Our starting design was an antibody Fv, a heavy and a light variable domain, and it sat nowhere in particular: the modelling could not place it on the target with confidence. That target was ATP-dependent DNA helicase II from Actinomycetota, or possibly just one domain of it. Every structure and binding effect I describe was predicted by computer, and none was measured at the bench.

The target sequence: MKPRASGQRRVIPGSPFNVPDPGPGESYDIDDQVVHDRHGLGRVIEKTGDHEVVVNFGSTCRRIPLPSTKLTKL

The starting design: VH: QVQLVQSGAEVKKPGSSVKVSCKASGYTFTDSANHWVRQAPGQGLEWMGWIQPGLDLTQYNEKFKGRVTITADKSTSTAYMELSSLRSEDTAVYYCARYYNYEYYWGQGTTVTVSS VL: DIQMTQSPSSLSASVGDRVTITCKASQNVDNQLAWYQQKPGKAPKSLISSANRLQSGVPSRFSGSGSGTDFTLTISSLQPEDFATYFCQQEDDARLTFGQGTKVEIK

Modelled complex:
């Protein structure tokens, strides 16, 4: 599968820069509790445009591009 | 459009405190963090902390923890940074900044001069 | 904290030169890296986000590359208005950290 141009997405075989296709995305609001596969339990502290959230995991606050297969809303 | 307008320049004596304001417009103030960054003359940028006004949640750079207090007034869409126990090395331009859509929007800066 | 190290700290160049500035993060930040231009007495101006996303109104002679820990800002043909200080900033952790800056001066 090779989505091009229409979504500003490009899959280049073997490239470390490939971006997964957006799947059906969770909708996140500020103060939602979430679990990240790598960072654990967190809370949404910021919505940055339609494509990112900032999540406070306690020791770190991370920008998470959306949709994310690693982020689960609780 | 997004605007961050900061309070005017300050001249302070060592040991005193300064409180800089940052009035936000053109976006929902409670939806994103307000960051504070300073720059000493001829030096790089140094992050001081942030506040999320919607959650009243803060995080501080450990270097400044204990001397810096960041607050927000939601009714006026204004963030504040107060730095206490001022020293001459605190002479700097203080910026507020806000992230949106892949970009930080910066206030114009507030010069704080600490001298006897 | 994620430490950002820029190289060089300063350089001298002539109009028309190709200029390359590097930035190294102390840990993987994926593509979460921004570049700023700053002129004396002014707030930083965003040039590039997400390692290679050129911001609106920024001339195409500016470009960014890299991922992970190693990043490069390139000015393909230096112009008189490009004499400034350039900073990198990681965008991965909301506890912002910046490179120390690279001053680009006229030769």
């Amino acid at each position: 599968m090779k989505p091009r141009a229409s979504g500003q997405r490009r899959v280049i075989p073997g490239s470390p820069f490939n971006v997964p296709d957006p799947g059906p995305g969770e909708s996140y609001d500020i103060d939602d509790q979430v679990v990240h596969d790598r960072h654990g339990l967190g809370r949404v502290i910021e919505k940055t445009g339609d494509h990112e959230v900032v999540v406070n995991f306690g020791s770190t606050c991370r920008r998470i591009p959306l949709p994310s297969t690693k982020l689960t809303k609780l | 459009q997004v605007q961050l307008v900061q309070s005017g320049a300050e001249v302070k004596k060592p040991g005193s405190s300064v409180k800089v304001s940052c009035k936000a417009s053109g976006y929902t103030f409670t939806d994103s963090a307000n960051h504070w960054v300073r720059q000493a003359p001829g030096q790089g940028l140094e992050w001081m902390g942030w506040i999320q006004p919607g959650l009243d949640l803060t995080q501080y750079n450990e270097k400044f923890k204990g001397r810096v207090t960041i607050t927000a007034d939601k009714s006026t869409s204004t963030a504040y940074m107060e730095l206490s126990s001022l020293r001459s090395e605190d002479t700097a331009v203080y910026y507020c900044a806000r992230y949106y859509n892949y970009e930080y929007y910066w206030g114009q800066g507030t010069t704080v001069t600490v001298s006897s | 904290d994620i430490q950002m190290t820029q190289s060089p700290s300063s350089l001298s160049a002539s109009v028309g030169d190709r200029v390359t500035i590097t930035c190294k993060a102390s840990q993987n930040v994926d593509n979460q890296l921004a570049w700023y231009q700053q002129k004396p007495g002014k707030a930083p101006k965003s040039l590039i986000s997400s390692a290679n996303r050129l911001q609106s109104g920024v001339p195409s002679r500016f470009s960014g590359s890299g991922s992970g820990t190693d990043f490069t800002l390139t000015i393909s043909s230096l112009q008189p208005e490009d004499f400034a200080t350039y900073f990198c900033q990681q965008e991965d952790d909301a506890r912002l950290t910046f490179g120390q800056g690279t001053k680009v001066e006229i030769k």

I number residues sequentially along each chain, with no antibody numbering scheme, and call the binder's residues heavy or light. Each variant carried one substitution and was compared with the best design so far, the incumbent.

We began with light p.Glu91Gln, which removed a charge from CDR-L3. With no settled pose, the glutamate had no known partner. The variant was predicted to bind about equally well. It remained unplaced, and the starting design stayed the incumbent.

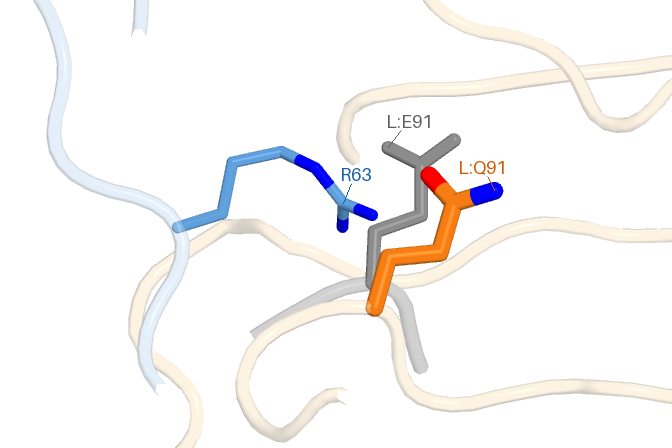
Light p.Glu91Gln is shown with target Arg63, with the old side chain gray, the new one orange and the target's residues blue. These views use one predicted model apiece and draw its polar contacts as dashes; the text follows the consensus of the predictions, so the two can differ.

Heavy p.Leu55Glu put an acid in CDR-H2, replacing a leucine whose contacts were likewise unknown. With this substitution, the complex was expected to form less readily. No pose emerged, so I can only suggest that the position preferred a nonpolar side chain.

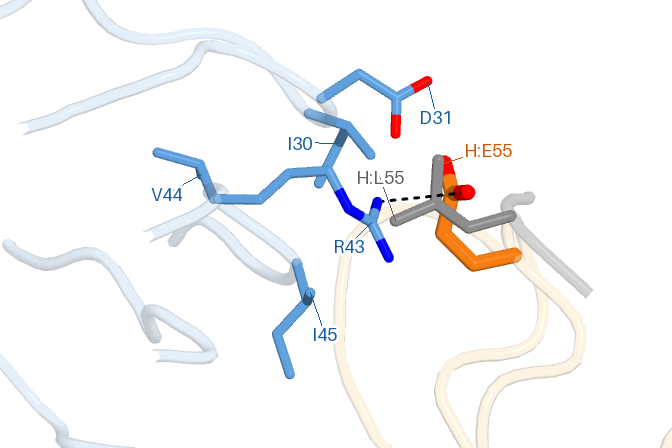
Heavy p.Leu55Glu is shown with target Ile30, Asp31, Arg43, Val44 and Ile45.

Heavy p.Asp31Tyr exchanged a small acid in CDR-H1, with no assigned partner, for an aromatic ring. My read of the prediction was a loss in affinity. The tyrosine found no dependable site, and no contacts explained the loss.

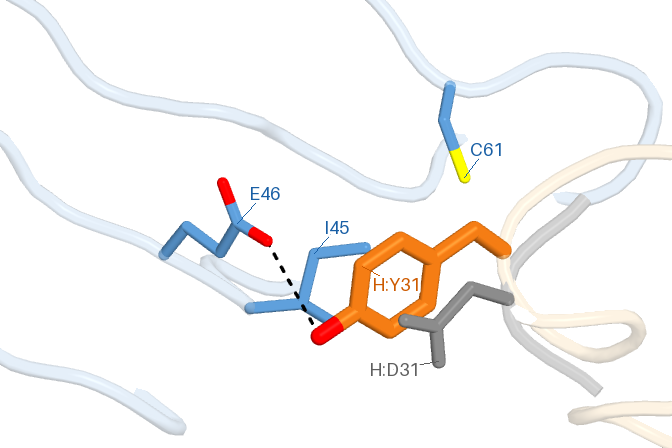
Heavy p.Asp31Tyr is shown with target Ile45, Glu46 and Cys61, the old binder laid onto the new pose.

Heavy p.Leu55Pro returned to the unplaced leucine in CDR-H2. Put simply, the modelled binder stuck less tightly. The pose was still uncertain. Proline restricts the backbone and offers less reach than leucine, so both replacements here may have given up useful nonpolar surface.

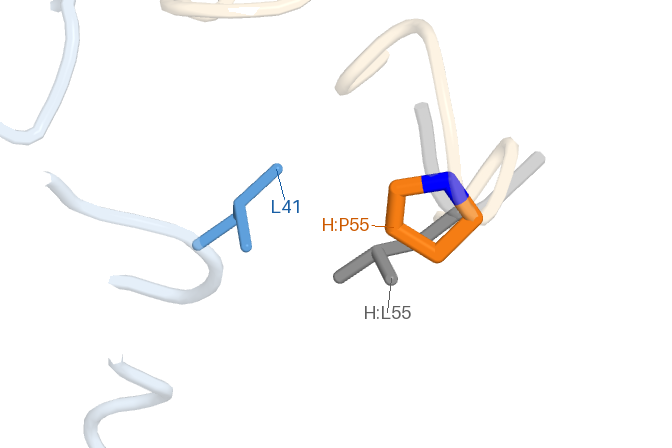
Heavy p.Leu55Pro is shown with target Leu41, the old binder laid onto the new pose.

Heavy p.Tyr102Phe took the hydroxyl off a CDR-H3 tyrosine with no established contacts. This variant was predicted to bind worse. The hydroxyl may have mattered, but without a reliable pose I could not name a partner for it.

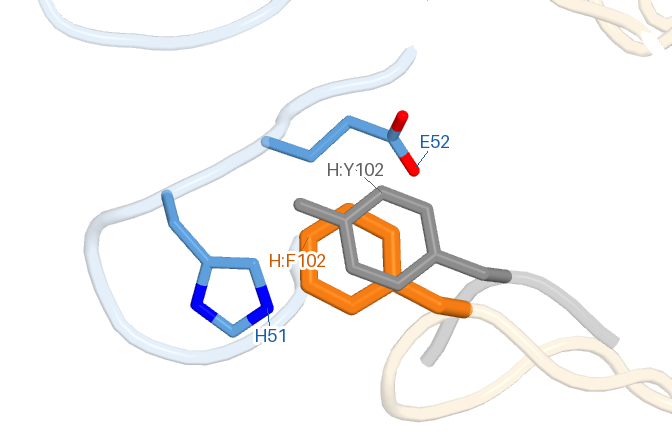
Heavy p.Tyr102Phe is shown with target His51 and Glu52.

Heavy p.Thr30Trp replaced a small polar residue in CDR-H1, its partners unknown, with the largest side chain. The complex was computed to form less readily. The extra bulk brought no definite pose, and the cause remained unclear.

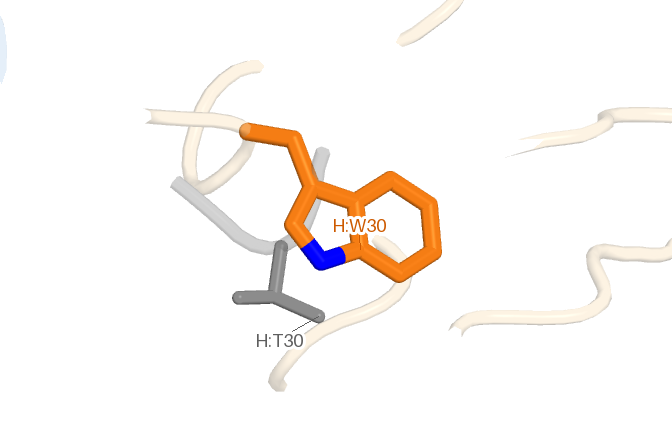
Heavy p.Thr30Trp is shown with the old binder laid onto the new pose and no target residue close enough to draw.

Heavy p.Tyr100His put a smaller, more polar ring in place of another unplaced CDR-H3 tyrosine. I read the prediction as no real difference. The binder still had no settled position, and the incumbent stood.

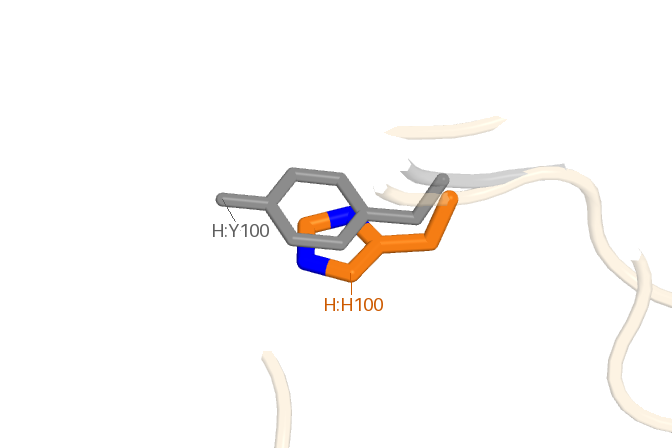
Heavy p.Tyr100His is shown with the old binder laid onto the new pose and no target residue near enough to draw.

Light p.Gln27Lys added a positive charge to CDR-L1, where the glutamine had no identifiable partner. In the model, the binder stuck about as before. The lysine made no consistent contact with the target, which may be why it mattered so little.

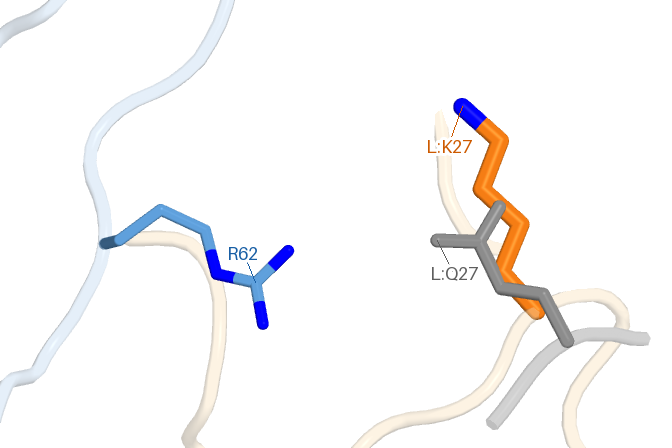
Light p.Gln27Lys is shown with target Arg62.

Heavy p.Tyr99Phe removed the hydroxyl from a CDR-H3 tyrosine whose contacts were still undefined. Predicted binding was about equal. The pose stayed unresolved, so this said little about what the hydroxyl might do in a well-seated binder.

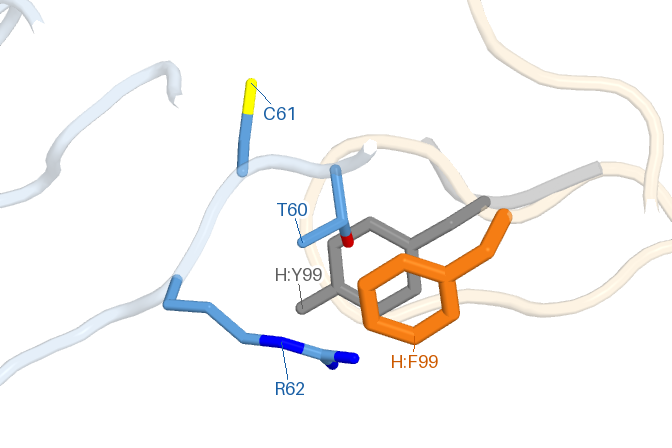
Heavy p.Tyr99Phe is shown with target Thr60, Cys61 and Arg62, the old binder laid onto the new pose.

Heavy p.Ser32Leu made a small CDR-H1 residue, with no known contact, larger and nonpolar. The complex was expected to form less readily. Leucine may have been too long for the spot, though there was no trustworthy pose to check that against.

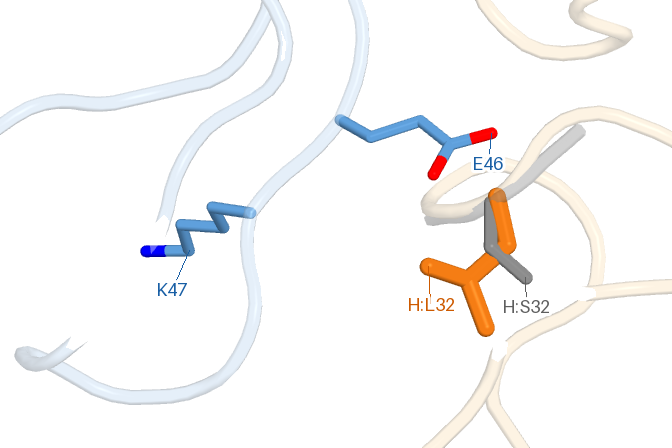
Heavy p.Ser32Leu is shown with target Glu46 and Lys47.

Heavy p.Tyr100Pro revisited a CDR-H3 tyrosine that still had no assigned partner. My read was a predicted loss in affinity, again without a firm pose. Since histidine had been tolerated, the loop perhaps needed an aromatic ring here, or a backbone free of proline's constraint.

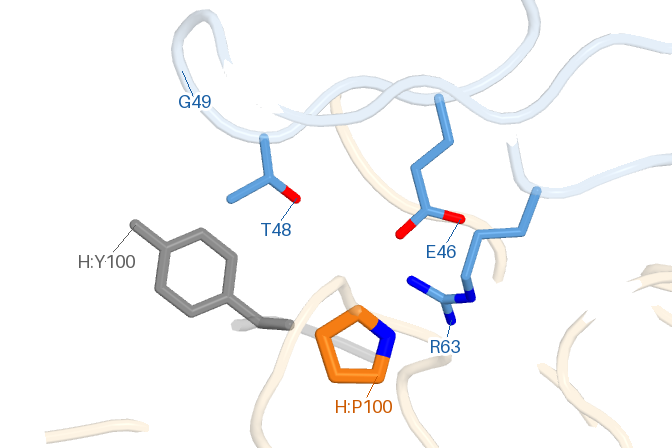
Heavy p.Tyr100Pro is shown with target Glu46, Thr48, Gly49 and Arg63.

Light p.Ala94Trp greatly enlarged an unplaced alanine in CDR-L3. Put simply, the binder was predicted to stick much as before. Yet the tryptophan did find a site, lying against target Ile45, Glu46, Val54 and Cys61, with a hydrogen bond between its backbone and that of Cys61. Those contacts did not translate into a gain, and the starting design remained the incumbent.

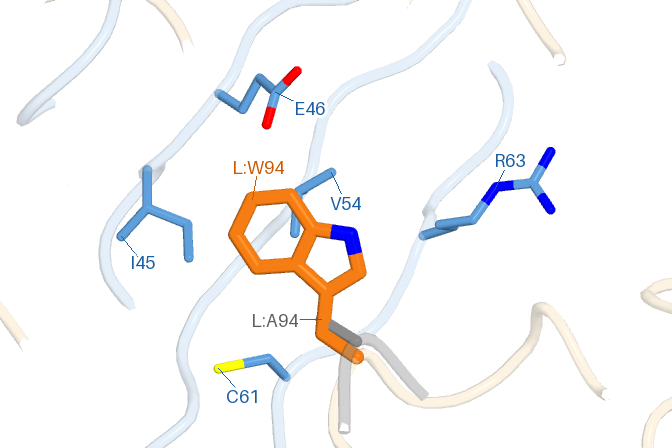
Light p.Ala94Trp is shown with target Ile45, Glu46, Val54, Cys61 and Arg63.

Light p.Asp92Leu swapped a CDR-L3 acid, also without defined contacts, for a nonpolar side chain of similar shape. This variant was predicted to bind far better, and it became the incumbent. The leucine rested against target Arg62, while its backbone hydrogen-bonded to the backbone of Arg63. You might have expected an acid to suit those arginines, but arginine also has a long hydrocarbon stem. I infer that leucine covered that stem and helped the loop settle along the target's strand.

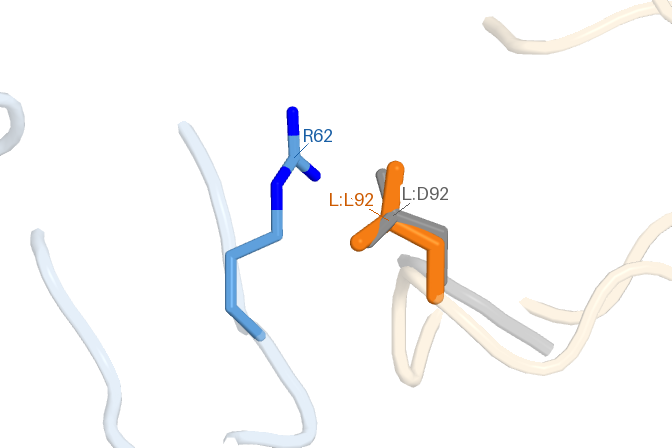
Light p.Asp92Leu is shown with target Arg62.

On that background came heavy p.Asp31Met. The CDR-H1 aspartate only grazed target Ile30, Glu46 and Lys47. With methionine, the complex was predicted to form far less readily, and the binder lost its defined pose. Such faint contacts hardly explained so large a drop. As tyrosine had also lost ground here, the aspartate may have helped shape its loop or complemented the charge of Lys47.

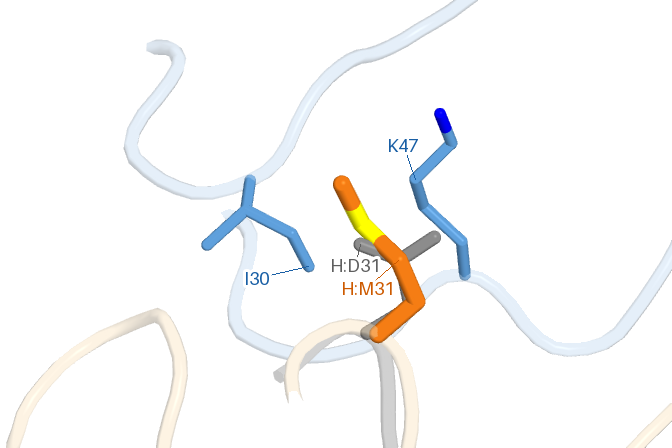
Heavy p.Asp31Met is shown with target Ile30 and Lys47, the variant laid onto the earlier design's pose.

Light p.Ala94Leu altered an alanine that now touched target Cys61 and shared a backbone hydrogen bond with it. My read was a predicted gain in affinity, and this became the incumbent. Leucine kept both interactions and also reached target Val54. Elsewhere, heavy Ser32 met target Glu46, and heavy Tyr102 took over from heavy Tyr99 in resting against target Glu52. Leucine probably filled a nonpolar patch that alanine had left partly open. Tryptophan had reached that patch without benefit, but it was bulkier and had been tried before light Leu92 was in place.

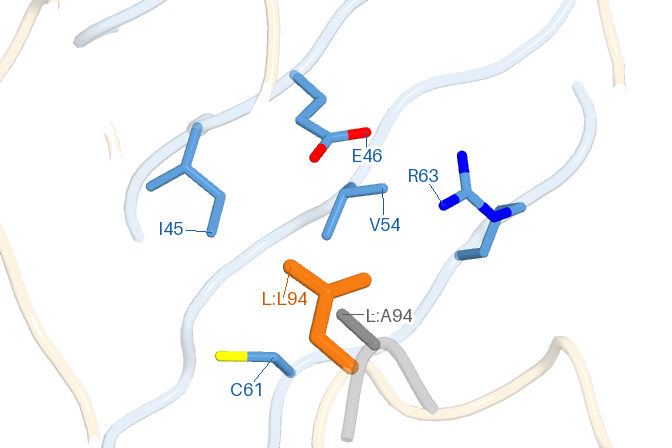
Light p.Ala94Leu is shown with target Ile45, Glu46, Val54, Cys61 and Arg63.

Heavy p.Gln52Leu replaced a CDR-H2 glutamine that lay against target Ile45 and hydrogen-bonded to its backbone. Put simply, the modelled binder stuck more tightly, and this variant took over as incumbent. The leucine gave up the hydrogen bond and nestled against target Ile45 and Glu46. Heavy Leu57 joined it on Ile45, light Gln32 met target Pro65, and light Asn28 gained a hydrogen bond to target Arg38 involving the backbone. Meanwhile heavy Ser32 eased off target Glu46, heavy Trp50 left target Ile45, and heavy Leu55 left target Asp31. A nonpolar cluster around Ile45 was plausibly worth more than the lost bond, though the wider adjustments may have contributed.

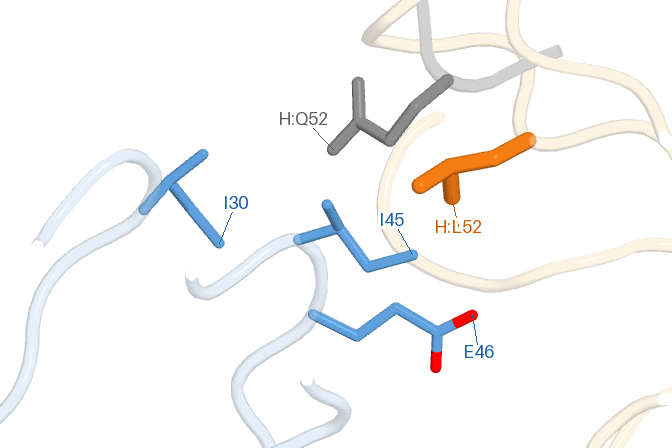
Heavy p.Gln52Leu is shown with target Ile30, Ile45 and Glu46.

Heavy p.Ser32Val changed a serine that now only brushed target Glu46. The variant was predicted to bind about equally well, so the incumbent stayed. Valine made fuller contact with Glu46, but nonpolar bulk beside an acid apparently earned nothing, in keeping with leucine's earlier loss here.

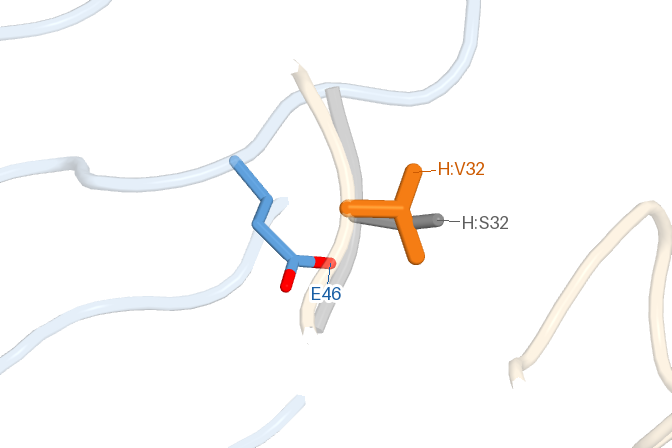
Heavy p.Ser32Val is shown with target Glu46.

Light p.Leu94Gln put a polar amide in place of the leucine that covered target Val54 and Cys61 and bonded to the Cys61 backbone. The complex was expected to form far less readily. The pose shifted, leaving the glutamine only skimming target Gln33, Leu41, Gly42, Arg43 and Gly58. The hydrogen bonds from heavy Tyr104 to target Arg63 and from light Asn28 to target Arg38 disappeared too. Alanine, tryptophan and leucine had all sat at Cys61, so I infer that this patch accepted nonpolar side chains and was a poor home for an amide.

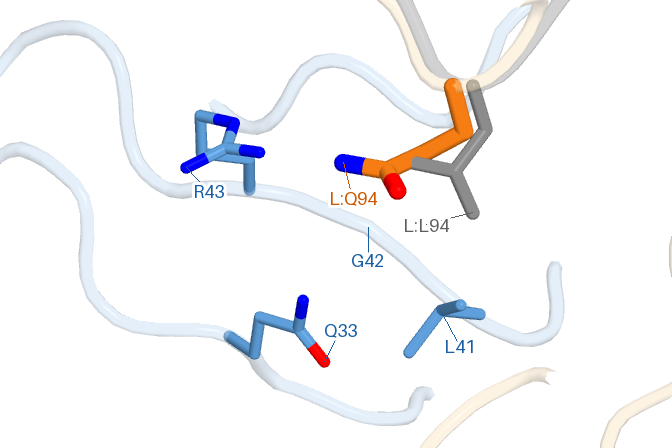
Light p.Leu94Gln is shown with target Gln33, Leu41, Gly42 and Arg43, the old binder laid onto the new pose.

The best design overall therefore carried light p.Asp92Leu, light p.Ala94Leu and heavy p.Gln52Leu. It was predicted to bind far better than the start, with a confidently modelled interface.

Its sequence: VH: QVQLVQSGAEVKKPGSSVKVSCKASGYTFTDSANHWVRQAPGQGLEWMGWILPGLDLTQYNEKFKGRVTITADKSTSTAYMELSSLRSEDTAVYYCARYYNYEYYWGQGTTVTVSS VL: DIQMTQSPSSLSASVGDRVTITCKASQNVDNQLAWYQQKPGKAPKSLISSANRLQSGVPSRFSGSGSGTDFTLTISSLQPEDFATYFCQQELDLRLTFGQGTKVEIK

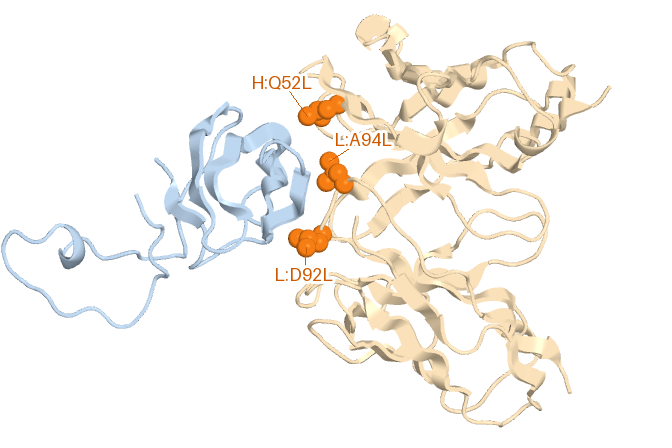
The whole final complex is shown with the target pale blue, the binder pale orange and the side chains that differ from the start as orange spheres.

So what did this target want? Above all, the predictions favored a CDR-L3 whose backbone paired with the target strand at Cys61 and Arg63, with leucine at light 92 against target Arg62 and leucine at light 94 over target Val54 and Cys61. They also favored a nonpolar cluster on target Ile45, formed by heavy Leu52, Leu55 and Leu57, with heavy Leu55 reaching target Ile30 and heavy Trp50 covering target Cys61 nearby.

Polar partners completed the modelled interface, though their individual worth was not tested in this pose. Light Asp93 formed a salt bridge with target Arg62, and light Gln27 hydrogen-bonded to the same arginine. Further hydrogen bonds joined heavy Tyr99 to target Glu52 and heavy Tyr104 to target Arg63, while bonds involving backbone linked light Gln32 to target Arg63, light Asn28 to target Arg38 and heavy Ala33 to target Glu46.

The predictions argued most strongly against glutamine at light 94 and against losing the aspartate at heavy 31. On weaker evidence, from before the pose settled, they disfavored glutamate at heavy 55, proline at heavy 55 or 100, phenylalanine at heavy 102, tryptophan at heavy 30 and leucine at heavy 32. Extra contact alone was not enough: what they favored was medium-sized nonpolar side chains on the target's nonpolar surfaces, with polar groups kept for its charged residues.